Mutational analysis of a nanobody designed against a LysR family regulator

Target, a LysR family transcriptional regulator from Marinilabiliales: MTEVELHIHVNKDGKLLVTPERIHLLRLIEETGSLLTASKQVGVSYNKAWKMIDAMNSISSSPVVSKQRGGSGGGGAVVTDFGRLILDEYAVMEKVVSQFTQKFNAEINM

Starting nanobody, numbered sequentially rather than by an antibody scheme: QVQLQESGGGLVQAGGSLRLSCAASGNTSKNYATGWYRQAPGKEREFVAAISGRRLTAYADSVKGRFTISRDNAKNTVYLQMNSLKPEDTAVYYCASGLPRYWGQGTQVTVSS

A model of the two together, with the target as the first chain:
């Protein structure tokens, strides 16, 4: 079966702020409370996960993730209220896009 | 923990209107995106409408122009205004929040011809 797949990327001031991979990381941080666990589930290294967070924080108008230091297992990460706002807006955008692509899937016969 | 309670369902004739409410309680006053889904007998649950905390909205094509989703953040309540109802809108309507992570118990909407 041939299906159309659309991916949403959001730029701010010409810089890439949000991607499906970054959204996936944020959701998993919120669900698990652990950047390490979230990075493993996304399939990226812990260092890459921090770089993704640093990139988002440097581009966005407010921090998307707060870094927290811990003595027992390294630092933690918490999605901020602003990060939660981005997740919610993105989720609604995904619903809009999904309705649109369903129309294409019904008509594609490749 | 989040509890969602739907209300406003009932029996209405085709062409009529109903307004559903979804009241949220517990630790969720953070303006989670909230949506409405519906499930007719023998069918899978389907998306109806969603609204973000900053009131970005999305609608299924089958309800666009007839249904309006809105929110009152002071009351932690999301509304679905359903106008021009058709028998095909008959279903149990569920509200859901948190991408969605939390679900209500559902409210029955029955549209008679």
């Amino acid at each position: 079966m041939t299906e159309v797949e659309l991916h949403i990327h959001v730029n701010k001031d010409g810089k890439l702020l949000v991607t499906p991979e970054r959204i996936h990381l944020l959701r998993l941080i919120e669900e698990t409370g652990s950047l390490l666990t979230a990075s493993k589930q996304v399939g990226v290294s812990y260092n890459k996960a921090w770089k993704m967070i640093d990139a988002m924080n440097s581009i966005s108008s407010s921090p998307v993730v707060s870094k927290q230091r811990g003595g027992s297992g390294g630092g933690g990460a918490v999605v901020t209220d602003f990060g939660r706002l981005i997740l919610d807006e993105y989720a609604v955008m995904e619903k809009v896009v999904s309705q649109f692509t369903q129309k294409f899937n019904a008509e594609i016969n490749m | 923990q989040v509890q969602l309670q739907e209300s406003g369902g009932g029996l209405v004739q085709a062409g009529g209107s109903l307004r559903l409410s979804c009241a949220a309680s517990g630790n969720t006053s953070k303006n989670y995106a909230t949506g409405w889904y519906r499930q007719a007998p023998g069918k899978e649950r389907e998306f109806v409408a969603a609204i973000s905390g900053r009131r970005l909205t999305a609608y299924a094509d089958s309800v666009k122009g007839r249904f309006t989703i809105s929110r009152d953040n002071a009351k932690n309540t999301v509304y679905l205004q359903m106008n021009s109802l058709k028998p095909e809108d008959t279903a149990v309507y569920y509200c859901a929040s948190g991408l969605p992570r939390y679900w209500g118990q559902g409210t029955q909407v029955t549209v008679s011809s």

All structures and binding effects were computed, not measured.

Variant 1. A50→W and T57→W replaced two CDR2 residues that grazed target V92, with T57 also near target V96. The predicted effect on binding, judged against the starting design, was a reduction. No reliable pose emerged, possibly because two bulky rings could not fit against the target helix.

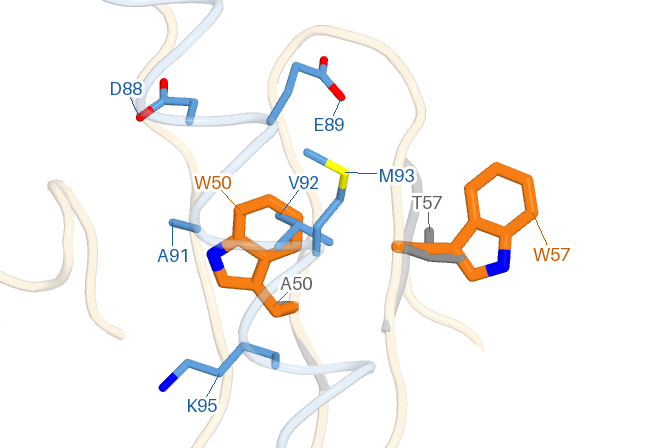
A50→W and T57→W overlaid on the earlier pose near target V92, with old side chains gray, new ones orange and target residues blue. In every panel, a dashed line is a polar contact in that particular model; the description keeps to bonds found in a majority of the models.

Variant 2. A33→S in CDR1 was combined with S52→T, R54→Y and L56→N in CDR2. The original residues together contacted target L85, D88, E89 and V92. The modelled outcome for target engagement was a loss. The complex could not be placed confidently, and no single mutation could be blamed.

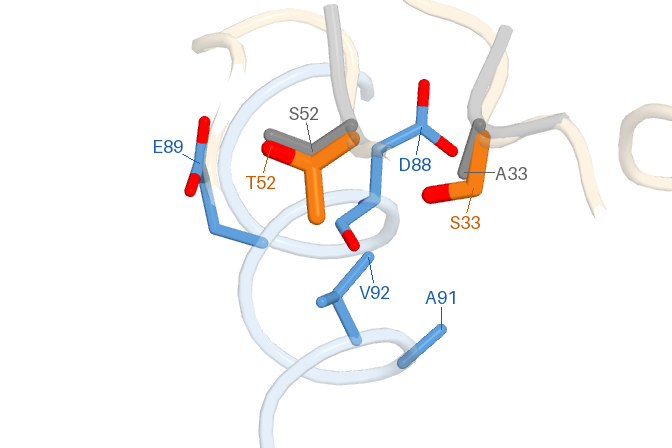
S52→T and A33→S overlaid on the earlier pose near target D88, E89 and V92.

Variant 3. G53→R altered a CDR2 position without steady contact, and L99→N a CDR3 residue that rested against target R27 and R84. This variant was a stronger predicted binder than the starting design, and both mutations were kept. R53 reached target L85, whereas N99 made only glancing contacts and binder S52 lost its hydrogen bond to target E89. Arginine may have suited the acidic surroundings of L85, although its contribution was not isolated.

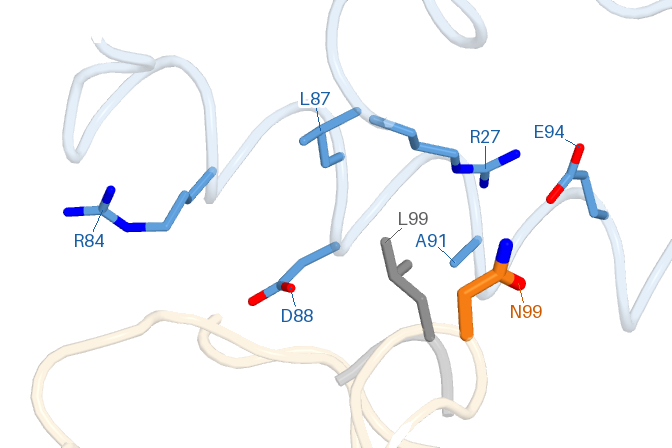
L99→N with target R27, R84, A91 and E94.

Variant 4. Y59→W enlarged a CDR2 residue that only brushed target Q99. Judged against the best design so far, the computed effect was a reduction in binding. W59 remained equally peripheral, and the contacts did not explain the decline.

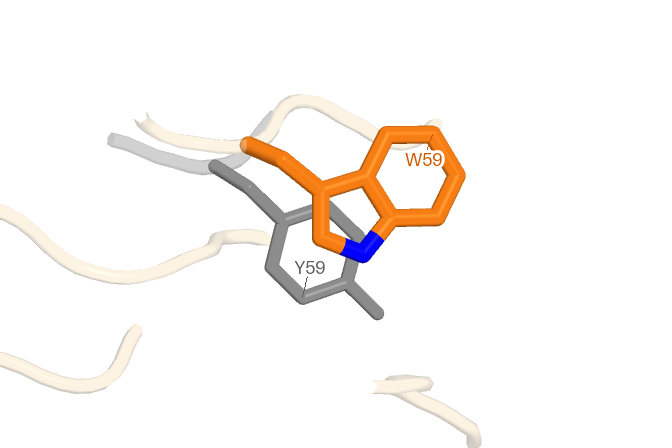
Y59→W, with no target residue close enough to be drawn.

Variant 5. S52→G removed a side chain lying against target D88 and E89, while R101→Y changed a CDR3 residue that skimmed target E30 and E31. The predicted outcome for engagement was a large loss. No dependable pose was found; lost packing and the removal of a positive charge near glutamates may both have contributed.

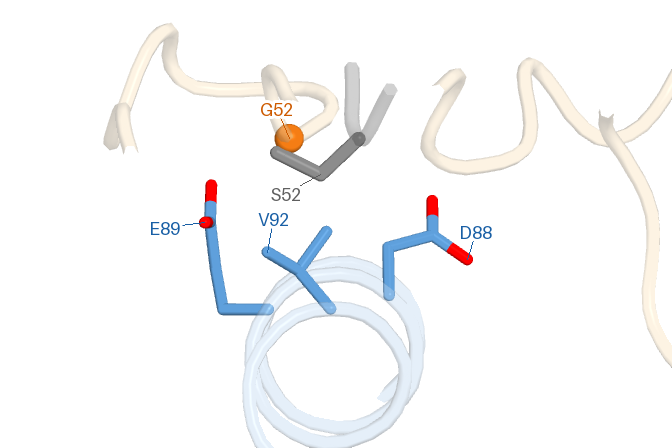
S52→G with target D88, E89 and V92.

Variant 6. R101→Q alone changed the same arginine near target E30 and E31. The variant was modelled as a weaker binder than the best design so far. Q101 contacted target E30 and hydrogen-bonded to target R84, but the pose shifted. This broke the backbone hydrogen bond from binder A33 to target D88 and the salt bridge from binder R54 to target E89, which probably outweighed the gains.

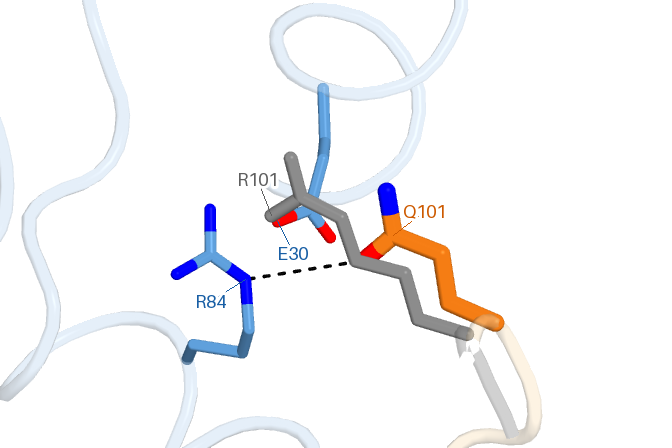
R101→Q near target E30 and R84, with the old binder overlaid on the new pose.

Variant 7. S52→K, R54→F, L56→W and R101→H were introduced together. The three CDR2 residues had covered target L85, D88, E89 and V92, with R54 salt-bridged to E89, while R101 lay at the edge. The predicted effect on binding was a large reduction. No credible pose remained, perhaps reflecting crowding and loss of the charge pair.

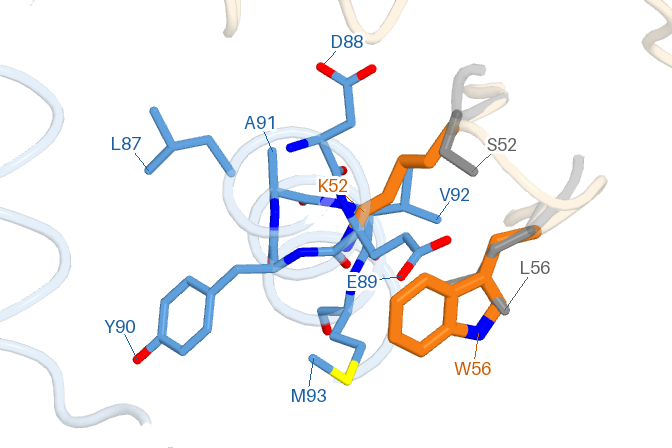
L56→W and S52→K overlaid on the earlier pose near target D88, E89 and V92.

Variant 8. Y32→F altered a CDR1 residue with a backbone hydrogen bond to target D88, and L56→R one that leaned on target E89 and V92. The computed outcome for engagement was a loss. F32 lay against target R84, and R56 formed a salt bridge with target E89 while binder R54 lost its own. The new arginine thus appeared to replace an interaction rather than add one.

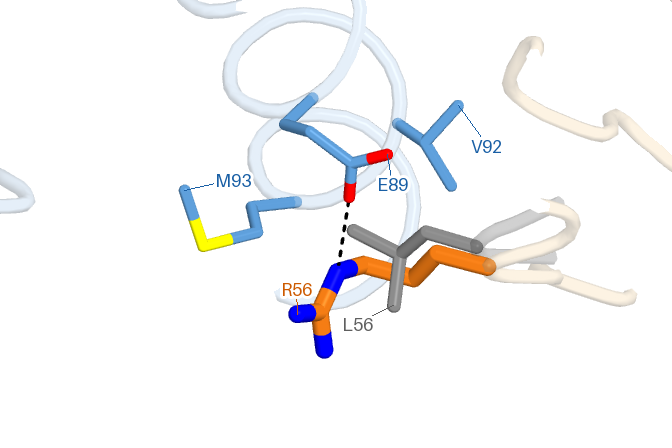
L56→R with target E89, V92 and M93.

Variant 9. N31→R, A33→F, R53→G and Y59→R were combined. N31 and R53 had contacted target L85, A33 had hydrogen-bonded to target D88, and Y59 had grazed target Q99. The variant was a weaker predicted binder than the best design so far. R31 paired with target E30 and F33 reached target A91 and V92, but G53 made no steady contact. Removing R53 may have outweighed these additions.

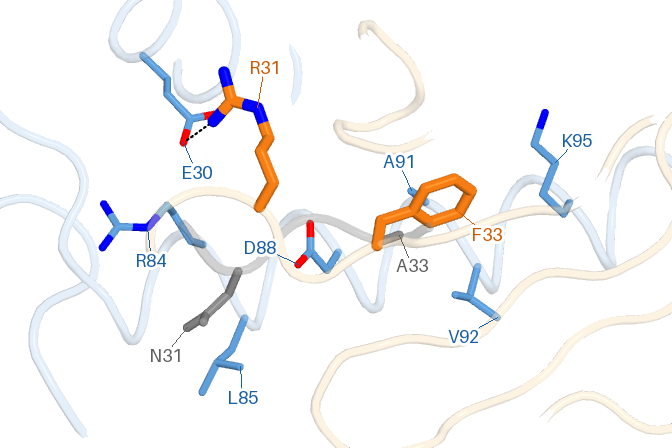
A33→F and N31→R with target E30, D88, A91 and V92.

Variant 10. A33→E lengthened the residue that sat against target D88 and bonded to it through the backbone. The predicted effect, judged against the best design so far, was an improvement, and the mutation was retained. E33 preserved that bond, reached target A91 and V92, and formed a salt bridge with target K95. Glutamate probably suited the site because its methylenes could cover nonpolar residues while its carboxylate met the lysine.

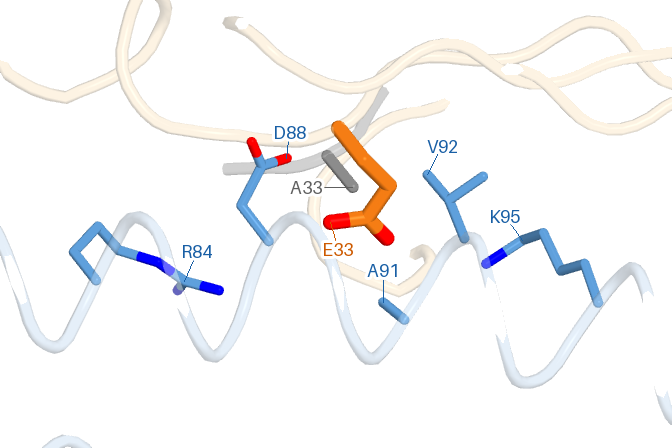
A33→E with target D88, A91, V92 and K95.

Variant 11. K30→R and Y32→G changed CDR1, where K30 by then had no steady contact and Y32 rested on target R84. The modelled outcome for engagement was an improvement, and both were carried forward. The new residues made only faint contacts. However, binder R53 exchanged a backbone hydrogen bond to target D88 for a salt bridge, despite approaching the positive target R84, and binder N99 hydrogen-bonded to target K95. Removing the ring may have given R53 room.

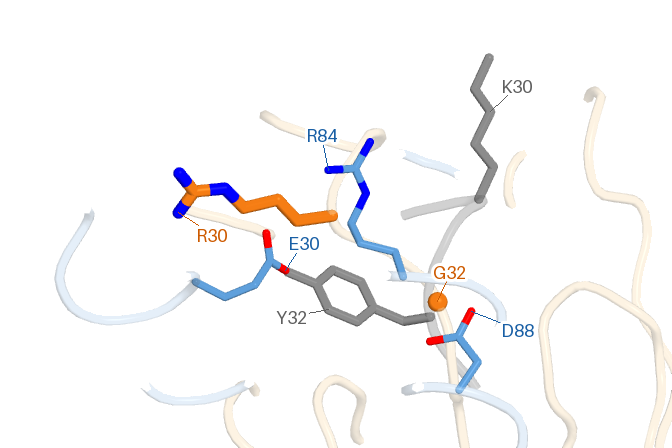
Y32→G and K30→R with target E30, R84 and D88.

Variant 12. N31→L, G98→N, P100→D and R101→K changed one CDR1 and three CDR3 positions. Of the old residues, only R101 made even a light contact, with target E31. The variant was a stronger predicted binder and became the best design so far. D100 formed a salt bridge with target K95, which lost its contacts with binder A50 and N99; the other new residues had no steady partners. A second carboxylate at this lysine was the likeliest explanation, though it was not tested alone.

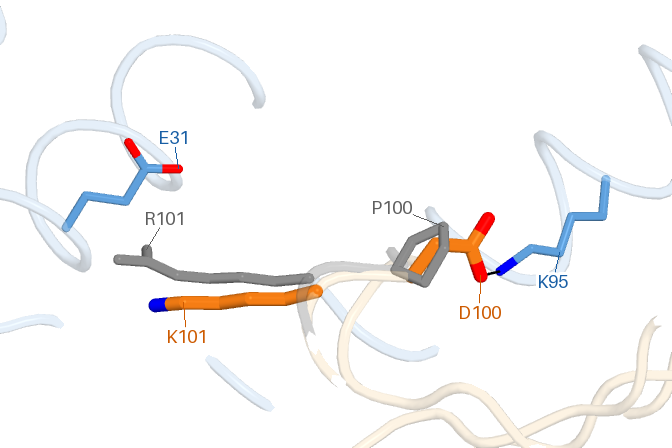
P100→D and R101→K with target E31 and K95.

Variant 13. R30→E reversed a binder charge that paired with target E30 but also lay near target R84, and I51→M changed a residue grazing target V92. The computed effect on binding was roughly neutral, and neither was adopted. Binder E30 made no steady contact, while M51 stayed marginal. Losing an attraction and a repulsion together may have balanced out.

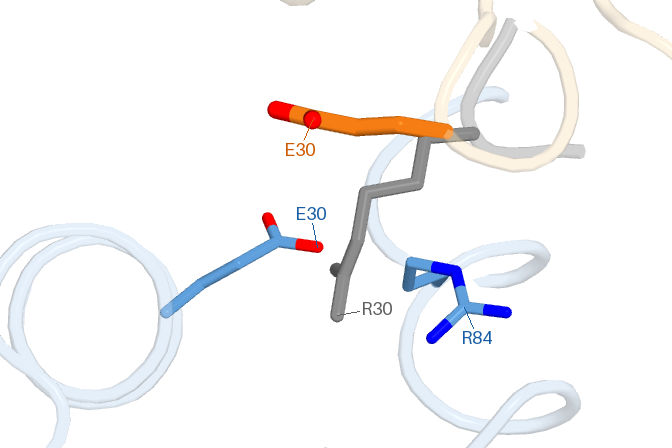
Binder R30→E with target E30 and R84.

Variant 14. S29→Q changed a residue without steady contact, and R54→Y one that lay on target L85 and paired with target E89. The predicted outcome for engagement was a loss. Q29 remained unengaged. Y54 contacted both target residues and made a backbone hydrogen bond to E89, but this apparently did not compensate for the salt bridge.

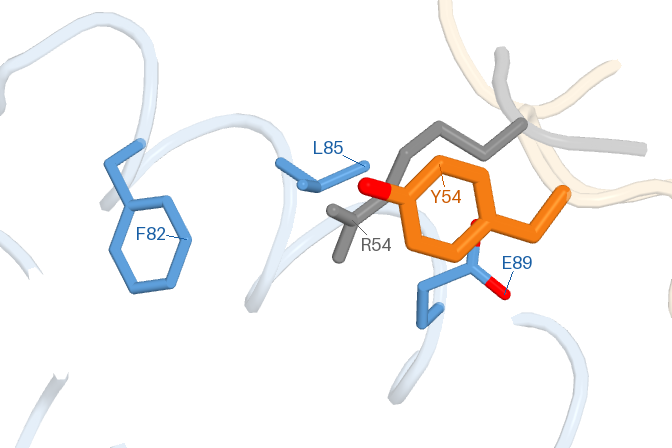
R54→Y with target F82, L85 and E89.

Variant 15. G32→A, R53→Y, L56→D and T57→I were combined. R53 had bridged target D81 and D88, L56 had covered target E89 and V92, and G32 and T57 had made slight contacts. The variant was modelled as a much weaker binder than the best design so far. It gave no trustworthy pose, plausibly because two salt bridges were removed and a carboxylate was placed beside target E89.

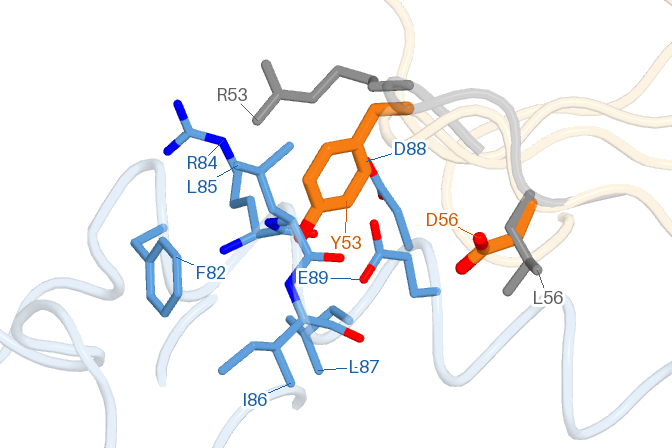
L56→D and R53→Y overlaid on the earlier pose near target L85, D88 and E89.

Variant 16. R54→N and L56→I changed the arginine paired with target E89 and the leucine against target E89 and V92. The predicted effect on binding was a large reduction. N54 offered E89 only a hydrogen bond, I56 no longer packed against V92, and binder R53 lost its salt bridge to target D81. Both charge pairing and nonpolar fit appeared to suffer.

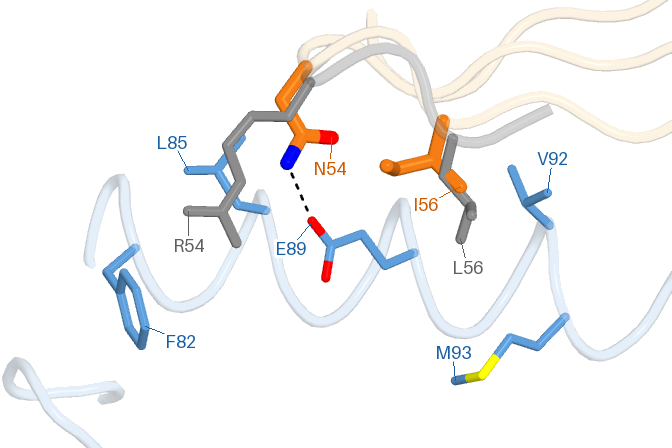
R54→N and L56→I with target L85, E89 and V92.

Variant 12 was the best overall, with a confidently modelled interface and far better predicted binding than the start. It carried K30→R, N31→L, Y32→G, A33→E, G53→R, G98→N, L99→N, P100→D and R101→K.

Final sequence: QVQLQESGGGLVQAGGSLRLSCAASGNTSRLGETGWYRQAPGKEREFVAAISRRRLTAYADSVKGRFTISRDNAKNTVYLQMNSLKPEDTAVYYCASNNDKYWGQGTQVTVSS

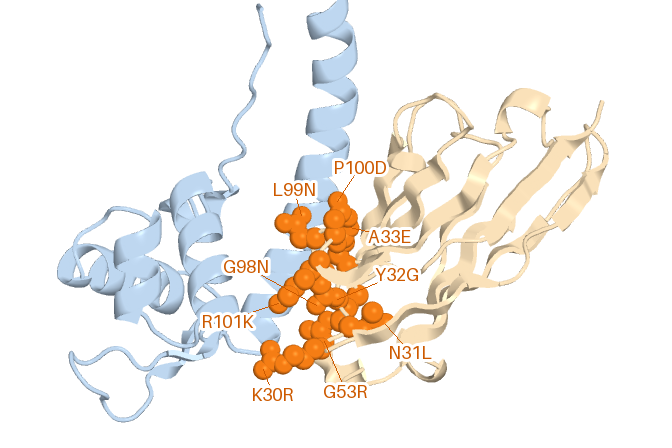
The final complex, with the target pale blue, the binder pale orange and mutated side chains as orange spheres.

Overall, the predictions favored matching the charges along the target's helical stretch from D81 to K103. At its acidic end, they favored binder arginines at 53, for target D81 and D88, and at 54, for target E89, both also covering target L85. At its basic end, they favored carboxylates: binder E33 and D100 for target K95, and the unchanged binder D61 for target K103. Between these, binder S52, L56 and E33 fitted against target D88 to V92, while framework F47 lay on target K95 and Q99. The salt bridge from binder R30 appeared dispensable. The predictions disfavored replacing R53 or R54, altering S52 or L56, and adding tryptophans to CDR2, although most of these changes were tested only in combination.